# Editing a minibinder against Archaeoglobus fulgidus archease

The target is the protein archease from Archaeoglobus fulgidus.

Target sequence: MKYRFIDHTADIAFEVYGSNLRELFENAALAFYDAFVDTSGIGIEREVGVECEGEDVEITLYRWLNELLYLFDTEFFAAKDVEVEVEEGDGVKASGKLRGGRFSAEMVKVEPKAITLHKFRVEKTDKGYVAFVVVDI

Starting binder: SAEGAEIRRIARAMVERRRARGGFDAIEAVKRTAKRIYGRFGPLSPEELEVLIDALYLLAGRDASKEEIRAEVYRVAEEKDAEEAARRRRQ

The two are predicted to dock like this:
Amino acid sequence: MKYRFIDHTADIAFEVYGSNLRELFENAALAFYDAFVDTSGIGIEREVGVECEGEDVEITLYRWLNELLYLFDTEFFAAKDVEVEVEEGDGVKASGKLRGGRFSAEMVKVEPKAITLHKFRVEKTDKGYVAFVVVDI
Amino acid sequence: SAEGAEIRRIARAMVERRRARGGFDAIEAVKRTAKRIYGRFGPLSPEELEVLIDALYLLAGRDASKEEIRAEVYRVAEEKDAEEAARRRRQ
């Protein structure tokens, strides 16, 4: 299972799973686009590079999702394919290649307002990683 | 500065996108822009906050006063600082 949506009264929340950090970040991006855009009508028209870093996995994943939201708002971009490399050292660095295209207003399921740190967490499990994310709408 | 230029660029893109959608709500545009900038850069210095406020006033000032814009920017900043503090306490 890559992700599941969680009932939430005023926001959209999802859990994201990955056997490693690469998959966790890739699946977080897929969950984001599935939450907000009907991508069935979108082709792979361009590739966009995204980089972010932070002091730990949680803040880096938060910044990763904020980069996706920025592309959503400023370029009307939605990805169908996502490849991410994650490097751990003194901090965490994520480098993504997102392939997809431009969405139109009628393809938007619900408009995201902000990625929040409300209950934001990343936990290591025996099967890899689980993240919990709440998006203000 | 380089951060200031980027703040202005993001604010312009965000406000112009919101205007193009129709039914423009200046304070909502300010709130969303401030949240985006906080998400990208983290806490802003007082100088960076003023750059953001000035940019938003240039872009949305016909629809909201500078004082309304400033108040909303500081409200977002306080909210985001509290979120970060709460997260650090959970660690």

All structures and binding changes here were predicted, not measured.

## 1. R32Y

Binder R32, on helix 2, hydrogen-bonded to the backbone of target P112 and rested against K113. Honestly, the R32Y mutant looked like a wash in the prediction, so the start remained the running best. The tyrosine lay against target K113 and A114, perhaps making up in packing for the lost hydrogen bond.

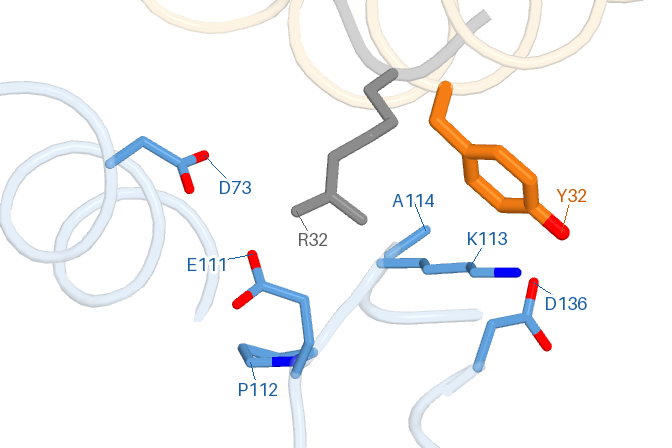
R32Y near target P112, K113 and A114, with the old side chain gray, the new one orange and target residues blue. Each close-up shows one of several predicted models, with close polar atoms joined by dashes; the text goes by what most predictions agree on, which may be fewer bonds.

## 2. Y38F

Binder Y38, on helix 2, had no consistent contact with the target. With Y38F installed, the design was predicted to be an inferior binder. No reliable pose emerged. The hydroxyl may matter within the binder itself, but the contacts offered no explanation.

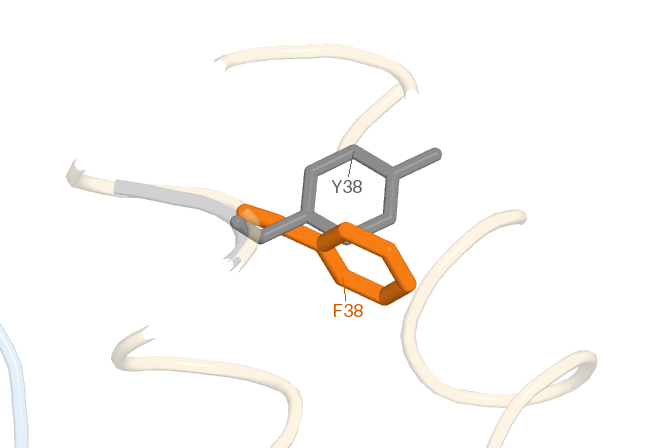
Y38F, with no target residue close enough to draw.

## 3. R32P/K80R

Binder R32 engaged target P112 and K113, while K80, on helix 4, only grazed target A114, I115 and T116. Assessed for binding, the R32P/K80R variant was predicted to hold the target less strongly than the running best. Its placement was uncertain. Proline could have disrupted helix 2, though neither edit was tested alone.

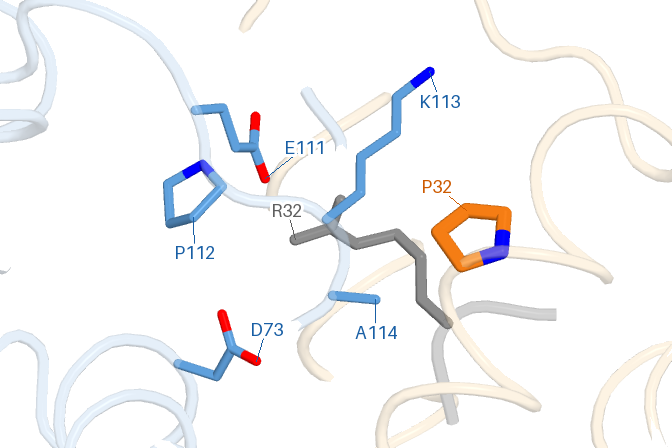
R32P beside target E111, P112 and K113.

## 4. R17K/R87N

On binder helix 1, R17 touched target F72, D73 and F76, with backbone hydrogen bonds and a salt bridge to D73. On helix 4, R87 paired with target E55, D56 and E58 and leaned on L117. With R17K/R87N introduced, predicted affinity fell. There was no dependable pose, but losing a positive charge beside three carboxylates may have contributed.

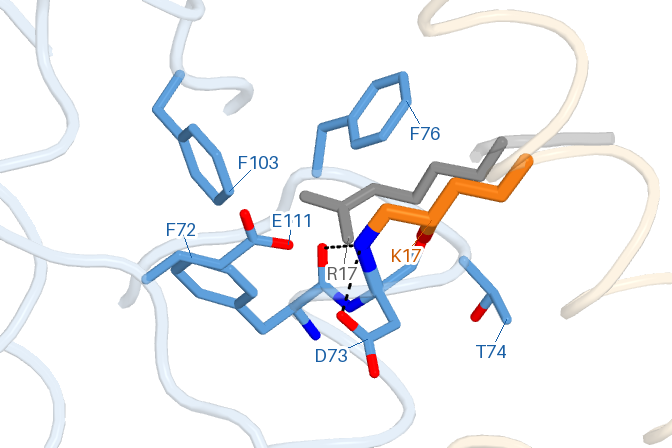
R17K near target F72, D73 and F76.

## 5. R17I

Here binder R17, with its salt bridge to target D73, was replaced alone. Frankly, the modelled R17I mutant looked no better or worse, and it was not kept. The arginine's charge seemed dispensable in this background, although the pose was too uncertain to show what isoleucine did instead.

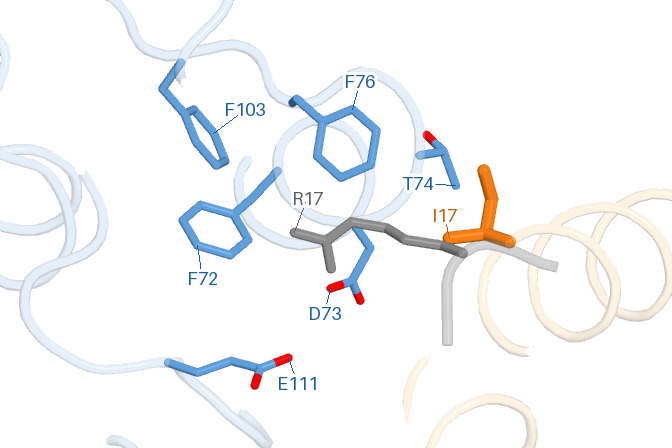
R17I near target D73, T74 and F76.

## 6. E84M/R87N

Binder E84 and R87 both lay against target L117, and R87 also reached the acidic patch around target D56. With E84M/R87N in place, the prediction was for a poorer binder. No new contacts could be trusted. Both mutants containing R87N had lost ground, which cast suspicion on asparagine without isolating it.

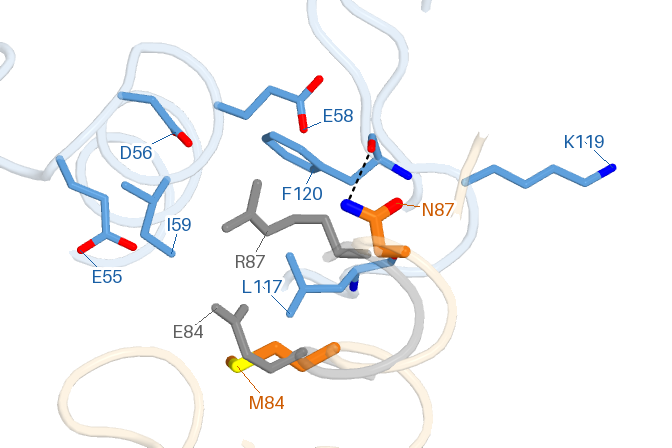
E84M/R87N near target E55, D56, E58 and L117.

## 7. K35L/G39Q

On binder helix 2, K35 touched target A114 and formed a salt bridge with D136, while G39 skimmed target Y62 and N66. As for binding, the K35L/G39Q variant was computed to be weaker than the running best. It found no convincing pose. Leucine cannot keep the salt bridge, and glutamine may have crowded a close approach.

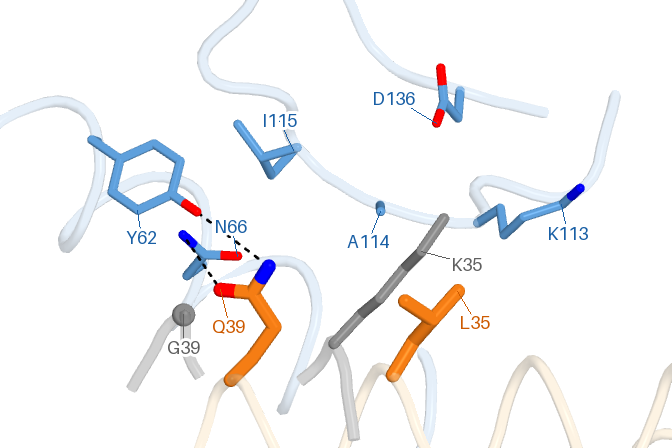
K35L/G39Q with target Y62, N66, A114 and D136.

## 8. Q91K

The binder's last residue, Q91, hydrogen-bonded to target D56. With Q91K introduced, predicted affinity held steady, and the edit was left behind. Lysine made a salt bridge with target D56, but an ion pair at a probably mobile chain end may be worth little.

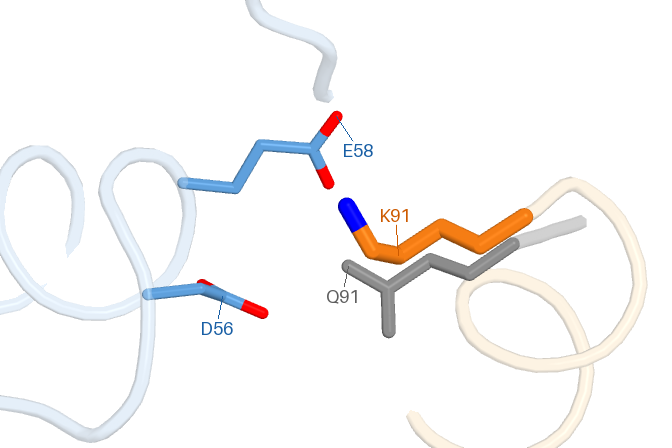
Q91K beside target D56 and E58.

## 9. M14R/R88F

Binder M14, on helix 1, sat against target D73, and R88, on helix 4, paired with target E55. Honestly, the M14R/R88F mutant looked like a step backward in the model. Its binding mode was unresolved. Losing either the methionine's packing or the salt bridge could have been responsible.

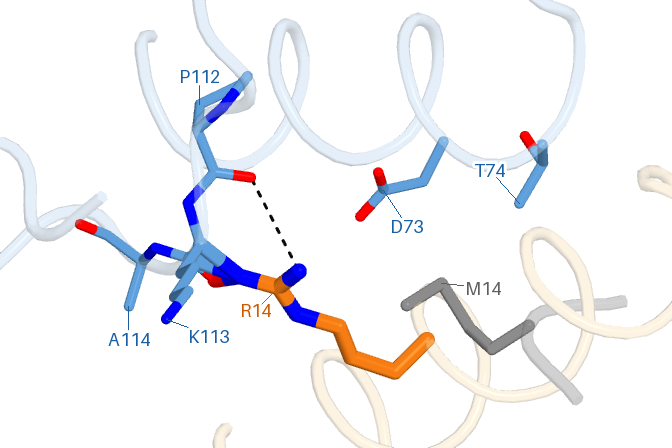
M14R near target D73, T74 and K113.

## 10. R36S/R87H

Binder R36, on helix 2, touched target L69, paired with D73 and hydrogen-bonded to the K113 backbone. Binder R87 faced target E55, D56 and E58. With R36S/R87H installed, the design was predicted to be a far superior binder, and it became the running best.

Serine only brushed target Y70, while histidine hydrogen-bonded to target E58 and stayed against L117. Binder M14 gained packing with target Y70 and T74, as did binder R40 with target N66. Removing a bulky arginine may have let the helices settle closer, outweighing several lost salt bridges, but the credit could not be divided between the edits.

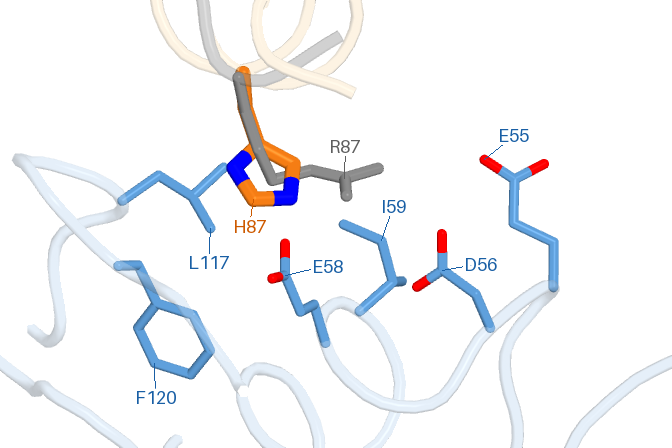
R87H among target E55, D56, E58 and L117.

## 11. R9F/R40Y

Binder R9, on helix 1, hydrogen-bonded to target Y70. Binder R40, on helix 2, lay across target N66, E67 and Y70, forming a salt bridge with E67. When binding was computed, the R9F/R40Y variant held the target far less strongly than the running best. No trustworthy pose emerged. Aromatic rings probably could not replace the arginines' polar interactions along this target helix.

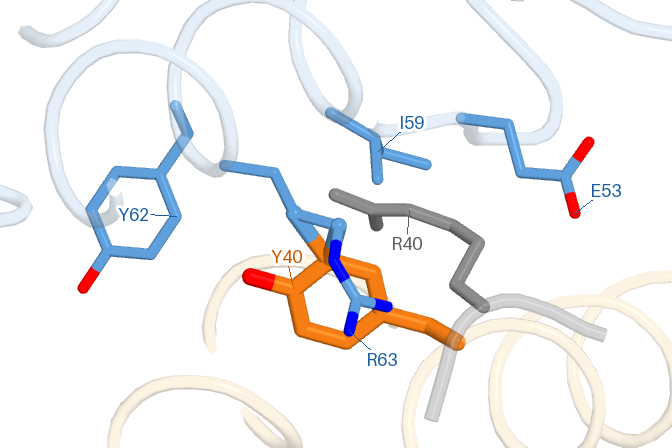
R40Y near target E53, I59, Y62 and R63, with the old binder laid onto the new pose.

## 12. R40S/K80I

Binder R40 held its salt bridge to target E67, whereas K80 made only glancing contact with target Y62 and I115. With R40S/K80I introduced, predicted affinity fell sharply. The placement was again doubtful. Two large losses sharing an edit at R40 suggested that its reach and charge mattered, though each included a second edit.

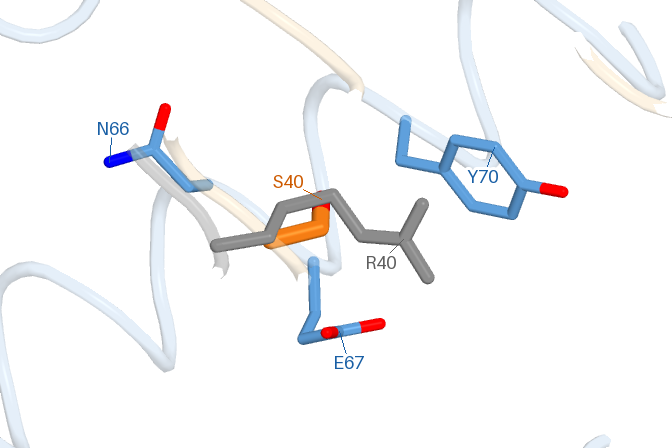
R40S beside target N66, E67 and Y70.

## 13. E84F

Binder E84, on helix 4, rested on target L117. The E84F mutant honestly looked like an improvement in the prediction, and it was carried forward. Phenylalanine kept that contact and added target I59 and Y62, while the backbone of binder G42 gained a hydrogen bond to target R63. The ring presumably suited this hydrophobic patch better than a carboxylate, which is costly to take out of water.

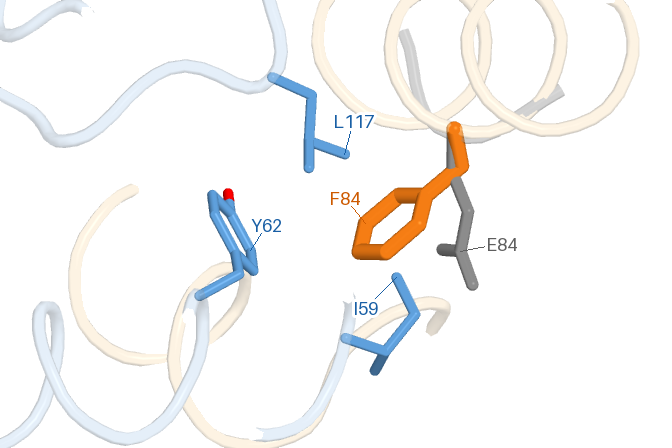
E84F with target I59, Y62 and L117.

## 14. E83M/R88Y

Binder E83, on helix 4, touched target L117 and hydrogen-bonded to its backbone, while R88 paired with target E55. With E83M/R88Y installed, the model gave an inferior binder. Methionine kept the packing but lost the backbone bond, and tyrosine met target E55 through packing and a hydrogen bond instead of a salt bridge. Either trade could explain the drop.

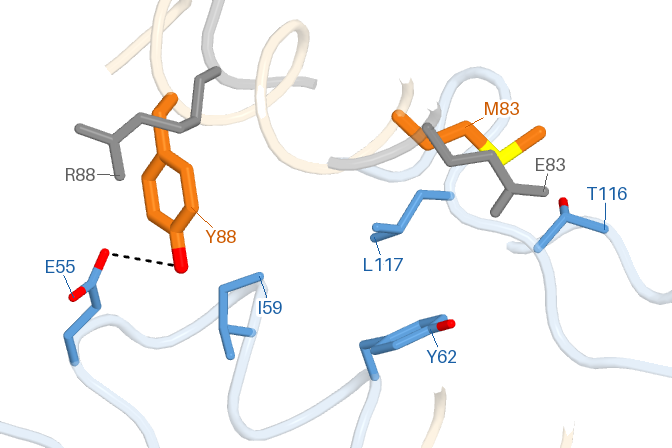
E83M/R88Y near target E55, T116 and L117.

## 15. I10R

Binder I10, on helix 1, leaned on target Y70. Assessed for binding, the I10R variant was predicted to hold on more strongly than the running best, and replaced it. Arginine still lay against target Y70 and added a salt bridge to E67. Its long hydrocarbon stem apparently did the isoleucine's job while its tip reached a nearby charge.

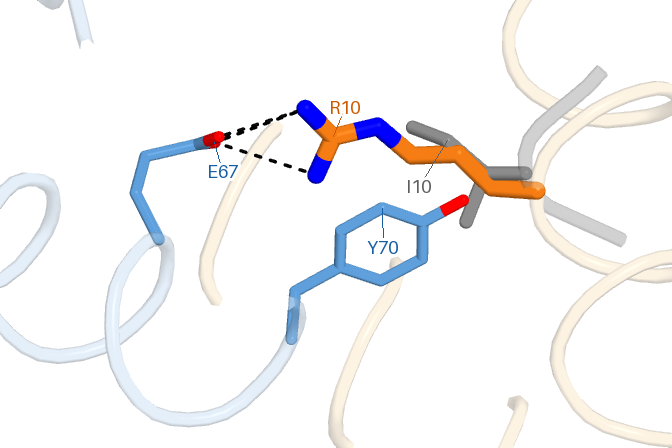
I10R beside target E67 and Y70.

## 16. M14N

Binder M14 now spanned target Y70, D73 and T74. With M14N introduced, computed affinity dropped. Asparagine scarcely reached those three residues, suggesting that it was too short and polar for the space methionine had filled.

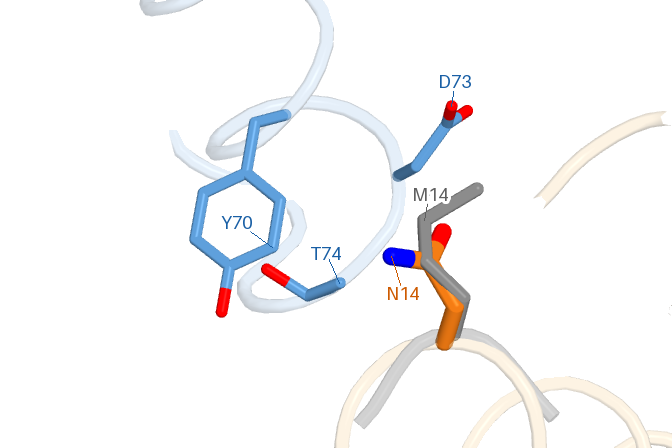
M14N facing target Y70, D73 and T74.

## 17. R17A

In the running best, binder R17 rested against target F76. Frankly, the modelled R17A mutant looked like a big step backward. Alanine touched target T74 instead, while binder A13 and M14 lost their contacts with that threonine and binder R21 lost its salt bridge to target E111. Helix 1 may have shifted unfavorably, despite some contacts gained elsewhere.

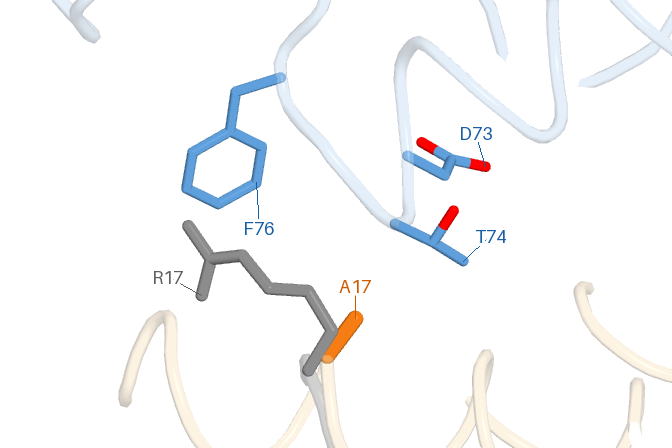
R17A near target D73, T74 and F76.

## 18. R17A/F41L

Binder R17 still lay against target F76, while F41, on binder helix 2, had no lasting target contact. With R17A/F41L installed, the design was predicted to be a superior binder and became the running best.

Alanine again touched target T74, and leucine made no stable target contact. Binder R21 gained a salt bridge to target D73, and binder R40 reached target C52 and the E51 backbone. Only F41L separated this mutant from the previous one, so it made the difference in this background, perhaps by altering how the binder's helices fit together. It was never tested alone.

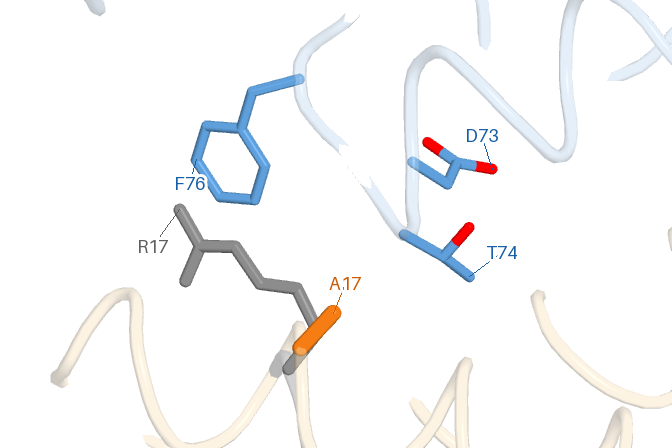
R17A in the double mutant, with target D73, T74 and F76.

## What this target wants from a binder

The best design overall carried I10R/R17A/R36S/F41L/E84F/R87H. It was predicted to bind far better than the start, with a confidently modelled interface.

Final binder: SAEGAEIRRRARAMVEARRARGGFDAIEAVKRTAKSIYGRLGPLSPEELEVLIDALYLLAGRDASKEEIRAEVYRVAEEKDAEFAAHRRRQ

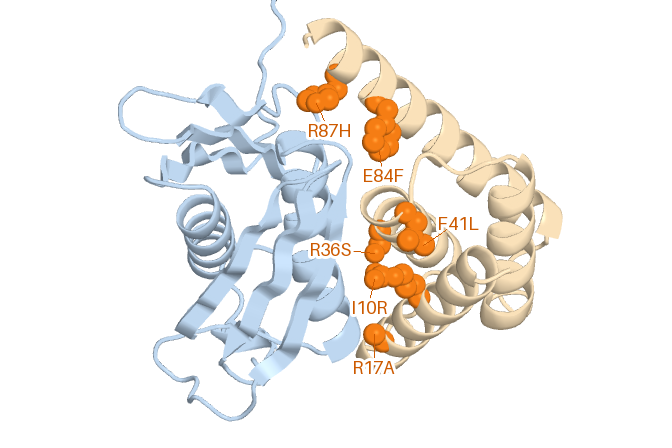
The final complex, with the target pale blue, the binder pale orange and side chains that differ from the start as orange spheres.

Along the target helix bearing E67, Y70 and T74, the predictions favor arginines at binder positions 10 and 40 and a long nonpolar side chain at 14. Binder R21 and R32 complement target D73 and E111. Around target L117, they favor an aromatic ring at binder position 84 and, less certainly, a hydrogen-bond acceptor at 83. Serine at 36 with histidine at 87, and alanine at 17 with leucine at 41, are supported only as pairs.

The predictions argue against M14N, Y38F and R17A on its own. Replacing R40 or R88, or introducing R32P, R87N or K35L/G39Q, also looks risky, although that evidence came entirely from double mutants.